Student: The target is Immunity protein 49 from Actinomycetes: MTDGSGTGGCECGATPGPLGECVDYYHAILAEEQADPEMYRWHTVVVCAYLLQHPARAYDKYLDGQFRLLQLYLDKGLDALLRVAAHQVARNRHGSRPGYDMAPLAEYAPLPRGGSPGPFRAGFCGLPFRDGSIVPDGYPAYGRRMESIAEATVESWRTLTA

The starting design is a 74-residue minibinder: MEELVKVKEIGGKRIVVVGSSDDEEKIREKLDRALREHFPSLSEEEREEIIDRAVDFLRVYSGFKGPTFVRAIR

Here is the predicted structure of the unmutated complex.
């Protein structure tokens, strides 16, 4: 008999960690990024993964672009993602419409429709927090964790066949 | 139910969280109010810097929809 009470609390399947809920981890990361340019390099991955793991907290119309951005990241790496993100920022700064320019993302599969994507095998509450730091093992380890979260995110959404 | 501007403590740091809105004036008003209430020792110059950074960040990174600005404040 399983004792699976199933009270994980979060739509992504996570249980709270030392910092609290997934949203508390997300806010801690976002706050630290403002003071840490190296950490900020993963900002797009963090935002896309968080919202895709918590679609109830997202604007539905942005999830497709975010899903394609994670696929680009996993396919071509962080530097390619940074170039696309820089393009989006320049587009927004020069008076274009808010939202994602889909041209660089067109080759990636659209967000599957229907169903709930969770639970995810890797999420934000699994990130380490030690000695006041959300990056206690340095940036290479942080990058590997972000890649694992991105992989888990895309994997779970892909199992929702249209 | 989510407030546009929230103050919370995470990992021993007090932070301010600013959500998305199409209304820049509303962001400025709500953030100014929260900073005065929760961080009364900030100078007018310090509050203005935080508010300007939040608005610029939110504008640049998707036109005030979807992104969240978070700043740790002493």
């Amino acid at each position: 008999m399983t004792d699976g009470s199933g009270t994980g609390g979060c739509e992504c399947g996570a249980t709270p960690g030392p910092l609290g809920e997934c949203v508390d981890y997300y806010h801690a990361i976002l706050a630290e990024e403002q003071a840490d340019p190296e950490m900020y390099r993963w900002h797009t991955v963090v935002v896309c993964a968080y919202l895709l793991q918590h679609p109830a907290r997202a604007y539905d119309k942005y999830l497709d672009g975010q899903f394609r951005l994670l696929q680009l990241y996993l396919d071509k790496g962080l530097d390619a993602l940074l170039r696309v993100a820089a393009h989006q920022v320049a587009r927004n700064r020069h008076g274009s419409r808010p939202g994602y320019d889909m041209a660089p993302l067109a080759e990636y599969a659209p967000l599957p429709r229907g169903g709930s994507p969770g639970p995810f095998r890797a999420g934000f509450c699994g990130l380490p927090f030690r000695d006041g730091s959300i990056v206690p093992d340095g940036y290479p380890a942080y990058g590997r964790r972000m890649e694992s979260i991105a992989e888990a995110t895309v994997e779970s959404w892909r199992t929702l066949t249209a | 139910m989510e407030e546009l501007v929230k103050v919370k403590e995470i990992g021993g740091k007090r932070i301010v969280v600013v959500g998305s809105s199409d209304d820049e004036e509303k962001i400025r008003e709500k953030l100014d109010r929260a900073l005065r209430e929760h961080f009364p020792s900030l100078s007018e110059e310090e509050r203005e810097e935080i508010i300007d950074r939040a608005v610029d960040f939110l504008r640049v990174y998707s036109g005030f929809k979807g992104p969240t600005f978070v700043r740790a404040i002493r």

How does it sit?

Tutor: All structures and binding outcomes here are computed rather than measured. The binder's strands cover a target helix: I15, V17 and V70 meet the target's H27, while K8 and K13 form salt bridges with its D24 and E32. The binder's second helix lies against the target's Y40, V89 and R93.

Student: The first step is Y61E with F64Y. Y61 hydrogen-bonds to target Y40 and touches V89; F64 has no steady partner. Is binding tightened or loosened?

Tutor: Tightened, by prediction, so this becomes the parent sequence. E61 keeps the hydrogen bond, and Y64 settles against target L69, Q88 and Y100. Filling that patch may help, though neither mutation is isolated.

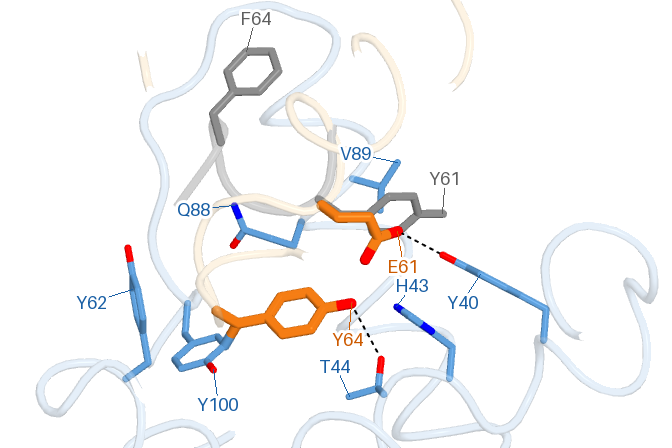
F64Y and Y61E near target Y40, Q88 and Y100, with old side chains gray, new ones orange and target residues blue. Here and below, any dashes link polar atoms that lie close in one sampled model; some don't hold up in repeat predictions, and the text doesn't count them.

Student: E61 bonds to target Y40, and K65 touches target V47. Which way does binding move with E61I and K65I?

Tutor: No real change is predicted, so the parent stays. I61 loses the bond while I65 adds target T44, possibly an even trade.

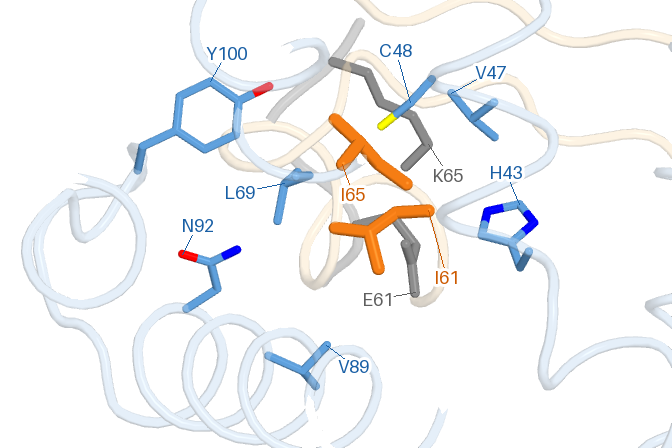
K65I and E61I near target H43, V47 and V89.

Student: D56 pairs with target R93, and Y64 rests on target L69, Q88 and Y100. Would D56M with Y64W raise or lower binding?

Tutor: Neither is expected. The salt bridge goes, but W64 also reaches target T44 and A85, suggesting room for a larger ring.

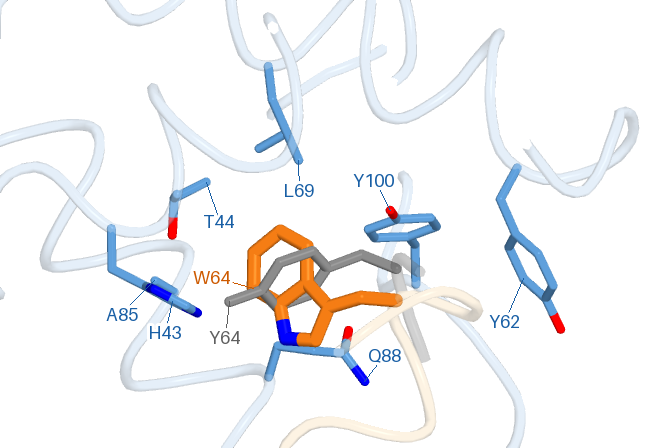
Y64W among target T44, L69, A85 and Y100.

Student: I10 touches target L19 and D24, and Y64 sits in that same patch. Does I10K with Y64L impair binding?

Tutor: Yes, predicted binding falls sharply. K10 loses target L19, L64 loses target Q88, and K13's salt bridge breaks. Poorer packing at either site could be responsible.

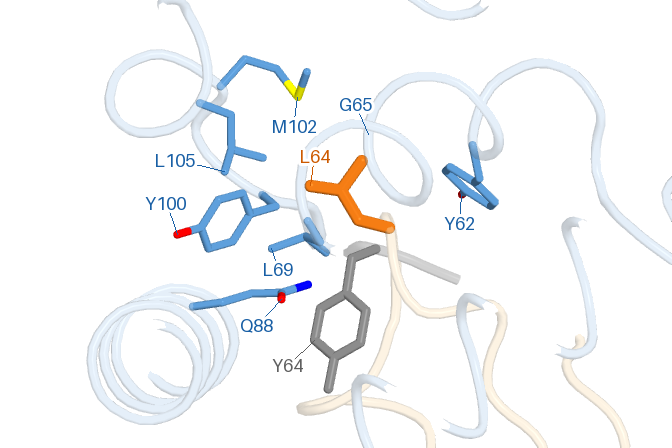
Y64L near target L69, Q88 and Y100.

Student: I15 touches target H27, and T68 target L30. Does I15L with T68E make a better binder?

Tutor: Yes, as modelled, and both are kept. L15 spans target H27 and A31, while E68 hydrogen-bonds to that histidine. Together they seem to enclose it better.

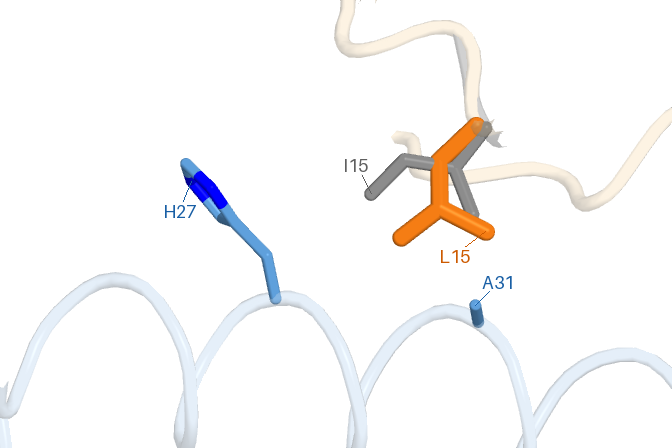
I15L beside target H27 and A31.

Student: E61 bonds to target Y40; V70 nestles against target H27, L30 and A31. Do E61V and V70E tighten or loosen binding?

Tutor: They loosen it greatly in the prediction. The binder shifts, and both new residues merely graze the target. Putting a charge into V70's largely nonpolar seat is probably costly.

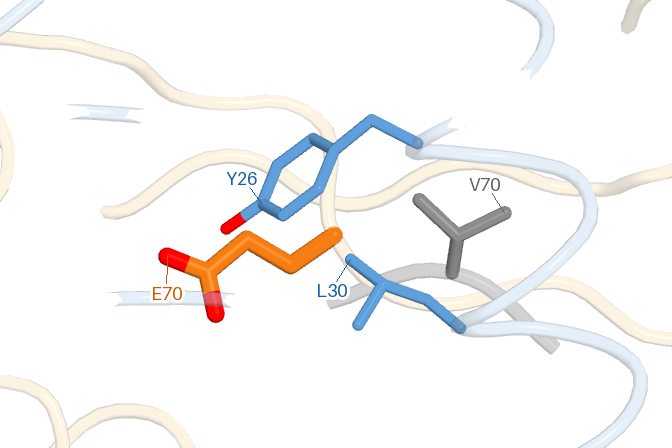
V70E near target Y26 and L30.

Student: I10 meets target L19 and D24, and K65 has a backbone hydrogen bond to target Q66. Which direction for I10V with K65L?

Tutor: Predicted binding stays about level. V10 keeps its partners and L65 gains target T44 and V47, perhaps offset by losing K13's salt bridge.

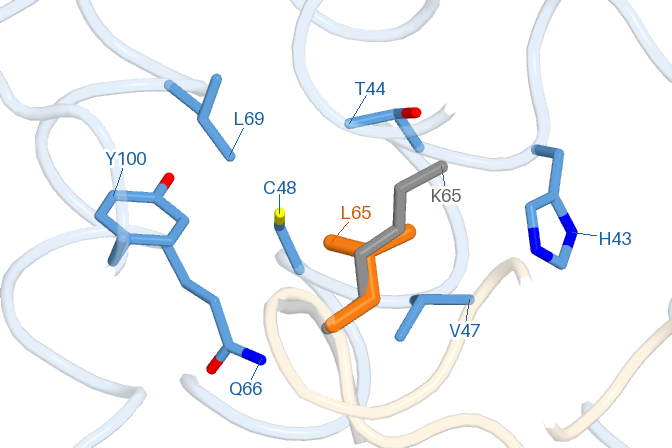
K65L near target T44, V47 and Q66.

Student: S62 has no steady contact, and K65 has that backbone bond. Would S62R with K65L raise or lower binding?

Tutor: Neither, by prediction. R62 makes a backbone bond to target Y62 and L65 touches target V47, but extra contacts need not bring a gain.

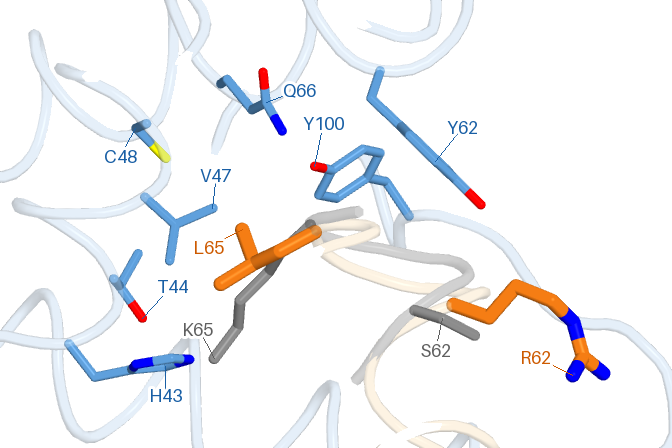
K65L and S62R near target V47, Y62 and Q66.

Student: R53 grazes target Q34, and V70 sits on target H27, L30 and A31. Does R53Y with V70I impair binding?

Tutor: Yes, modelled binding is impaired. Both keep their partners, although K13's salt bridge goes. The contacts offer no clear explanation.

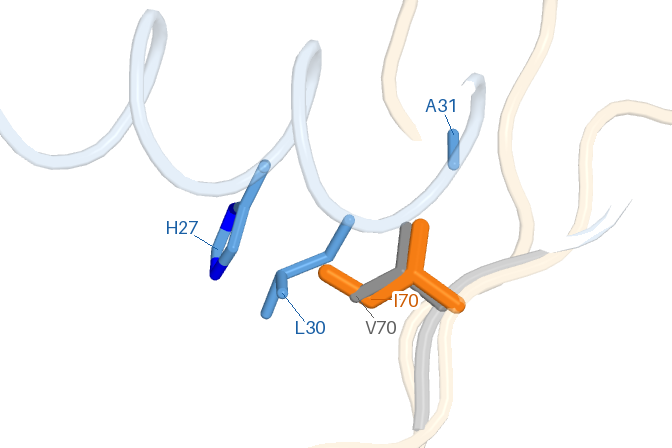
V70I against target H27, L30 and A31.

Student: I10 touches target L19 and D24; V60 touches target V89 and R93, with a backbone bond to N92. Does I10V with V60T make a better binder?

Tutor: It is predicted to, and becomes the parent sequence. Their contacts persist, except that T60 leaves target V89, so they don't explain the gain.

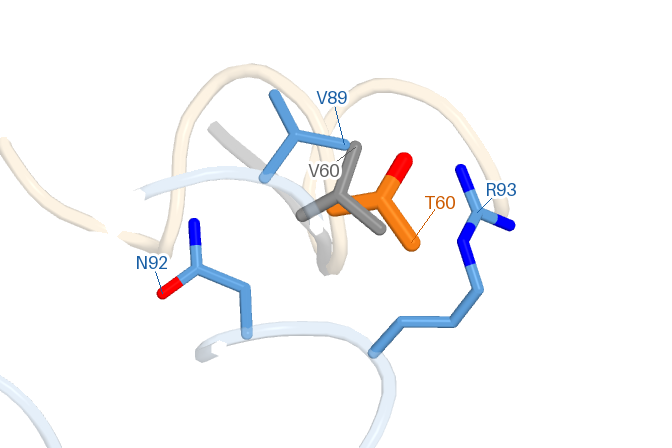
V60T near target V89, N92 and R93.

Student: G11 brushes target L19 and F129, and F57 leans on target Y40. With G11I and F57S, is binding tightened or loosened?

Tutor: Greatly loosened, by prediction, and the binder can't be placed reliably. Losing either the aromatic ring or the loop's flexible glycine might be the cause.

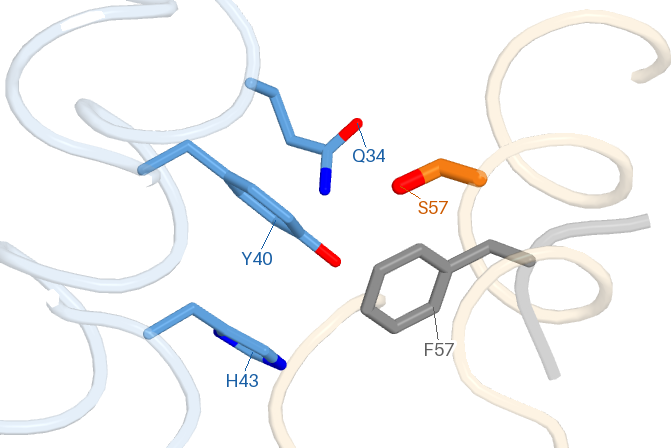
F57S laid onto the parent's pose, near target Q34, Y40 and H43.

Student: V17 touches target H27, and R59 lies near the similarly charged target R93. Where does binding go with V17P and R59L?

Tutor: Steeply downward, as computed. The binder shifts and P17 has no steady contact. Proline probably disrupts the strand, outweighing any relief of repulsion.

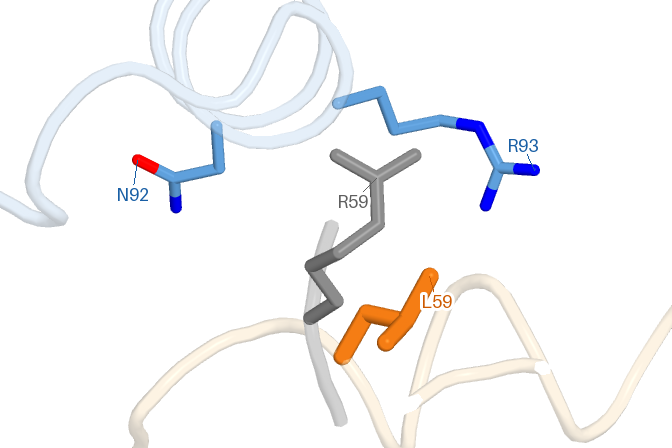
R59L near target N92 and R93.

Student: K65 now rests on target Y62, G99 and Y100, and E68 bonds to target H27. Would K65V with E68W raise or lower binding?

Tutor: A large drop is expected. V65 moves to target T44 and V47, and W68 abandons the histidine for target Y26 and L51. Since other nonpolar residues seem tolerated at 65, E68W is the likelier cause.

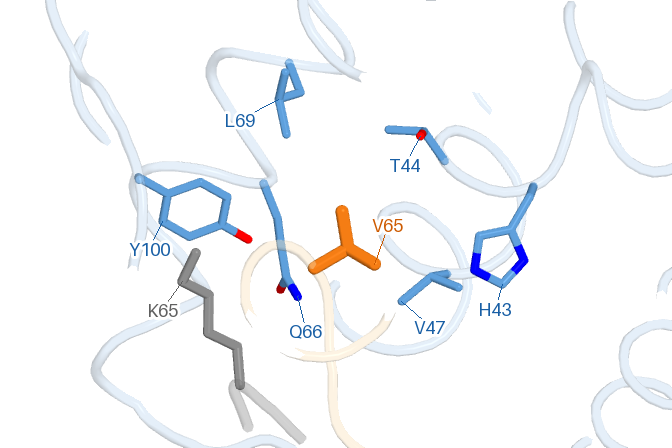
K65V near target T44, V47 and Q66.

Student: G11 skims target L19 and F129; E61 bonds to target Y40 and touches V89. Does G11T with E61F impair binding?

Tutor: Yes, in the model. T11 fits against those same neighbors, but V10 loses target L19 and F61 lacks the hydrogen bond. Either loss could matter.

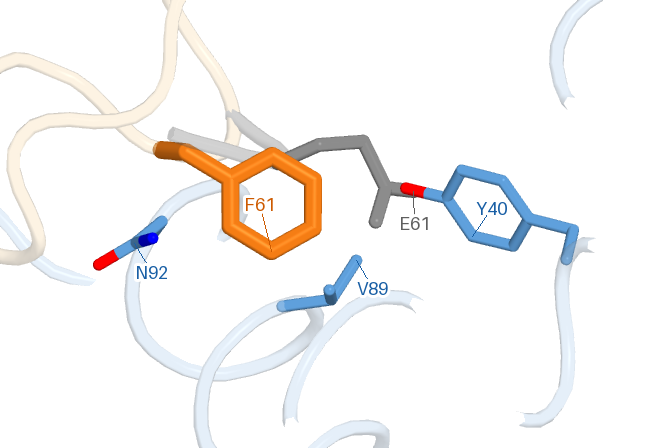
E61F near target Y40, V89 and N92.

Student: F57 meets target Y40, and K65 target Y62, G99 and Y100. Does F57L with K65L make a better binder?

Tutor: No, it is predicted to be much the same. L57 makes only light contact, while L65 finds target T44 and V47. Leucine may preserve enough nonpolar bulk at 57.

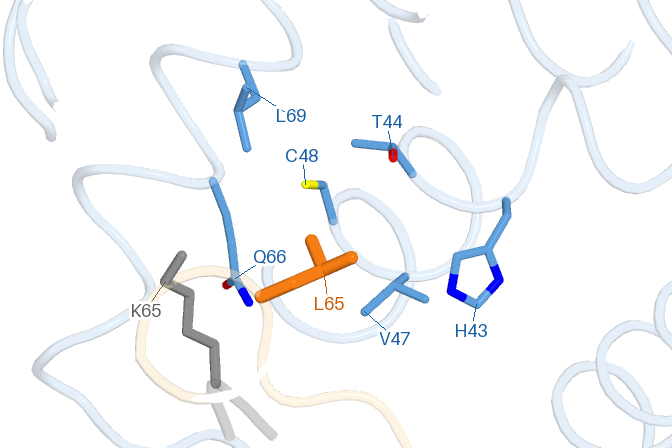
K65L beside target T44, V47 and Q66.

Student: T60 contacts target N92 and R93, with K65 as before. Do T60I and K65L tighten or loosen binding?

Tutor: Seemingly neither, as computed. I60 keeps both contacts, and L65 again finds target T44 and V47. Position 60 bonds through its backbone, which may explain its tolerance.

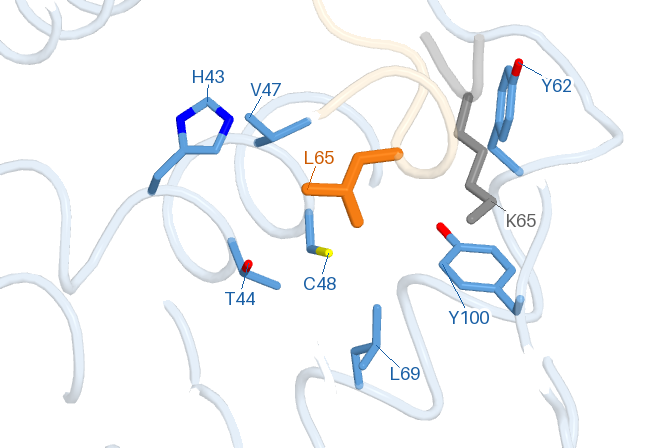
K65L among target T44, V47, Y62 and Y100.

Student: E61 contacts target Y40 and V89, and A72 grazes target A31. Which direction for E61R with A72T?

Tutor: Downward: predicted binding deteriorates. Both keep their contacts, but S20 loses target Y59, and K65 loses target G99 and Y100. The cost may be indirect.

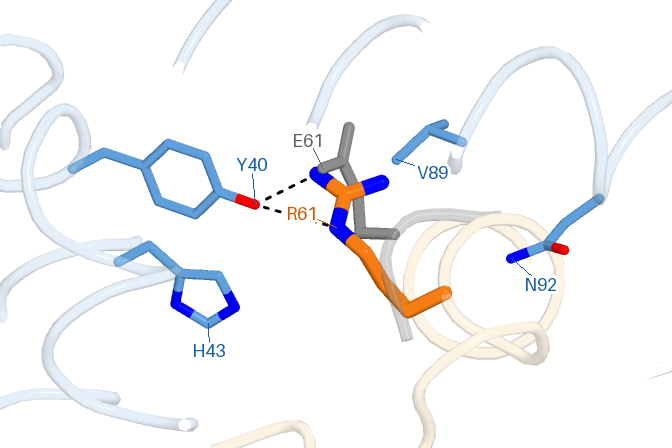
E61R near target Y40, H43 and V89.

Student: V17 touches target H27, and S20 has a backbone bond to target Y59. Would V17N with S20L raise or lower binding?

Tutor: Lower it, by prediction. N17 hydrogen-bonds to the histidine, while L20 trades its bond for packing. Asparagine may suit the strand poorly, or the lost bond may matter.

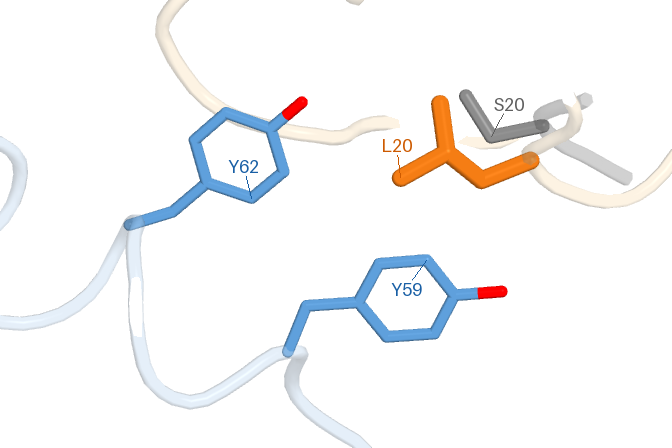
S20L near target Y59 and Y62.

Student: Which design comes out best?

Tutor: The one carrying I10V, I15L, V60T, Y61E, F64Y and T68E, predicted to bind far better than the start, with a confidently modelled interface: MEELVKVKEVGGKRLVVVGSSDDEEKIREKLDRALREHFPSLSEEEREEIIDRAVDFLRTESGYKGPEFVRAIR

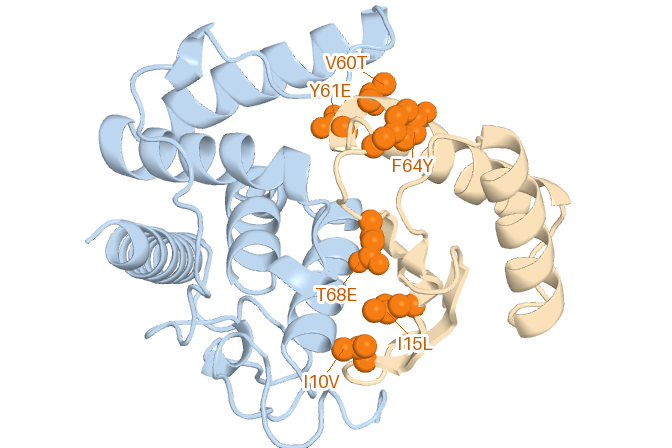
The final complex, target pale blue and binder pale orange, with changed side chains as orange spheres.

Student: So what does this target want from a binder?

Tutor: Mutations come in pairs here, so individual preferences are inferred. The predictions favor aliphatic binder residues at 10, 15, 17 and 70, covering target L19, H27, L30 and A31, with K8 and K13 supplying salt bridges. They favor glutamates at 61 and 68, bonding to target Y40 and H27, an aromatic ring at 64 and nonpolar bulk at 57. Positions 60 and 65 are more forgiving. They disfavor charge at 10 or 70, proline or asparagine at 17, serine at 57 and tryptophan at 68, and both variants replacing G11 fare worse.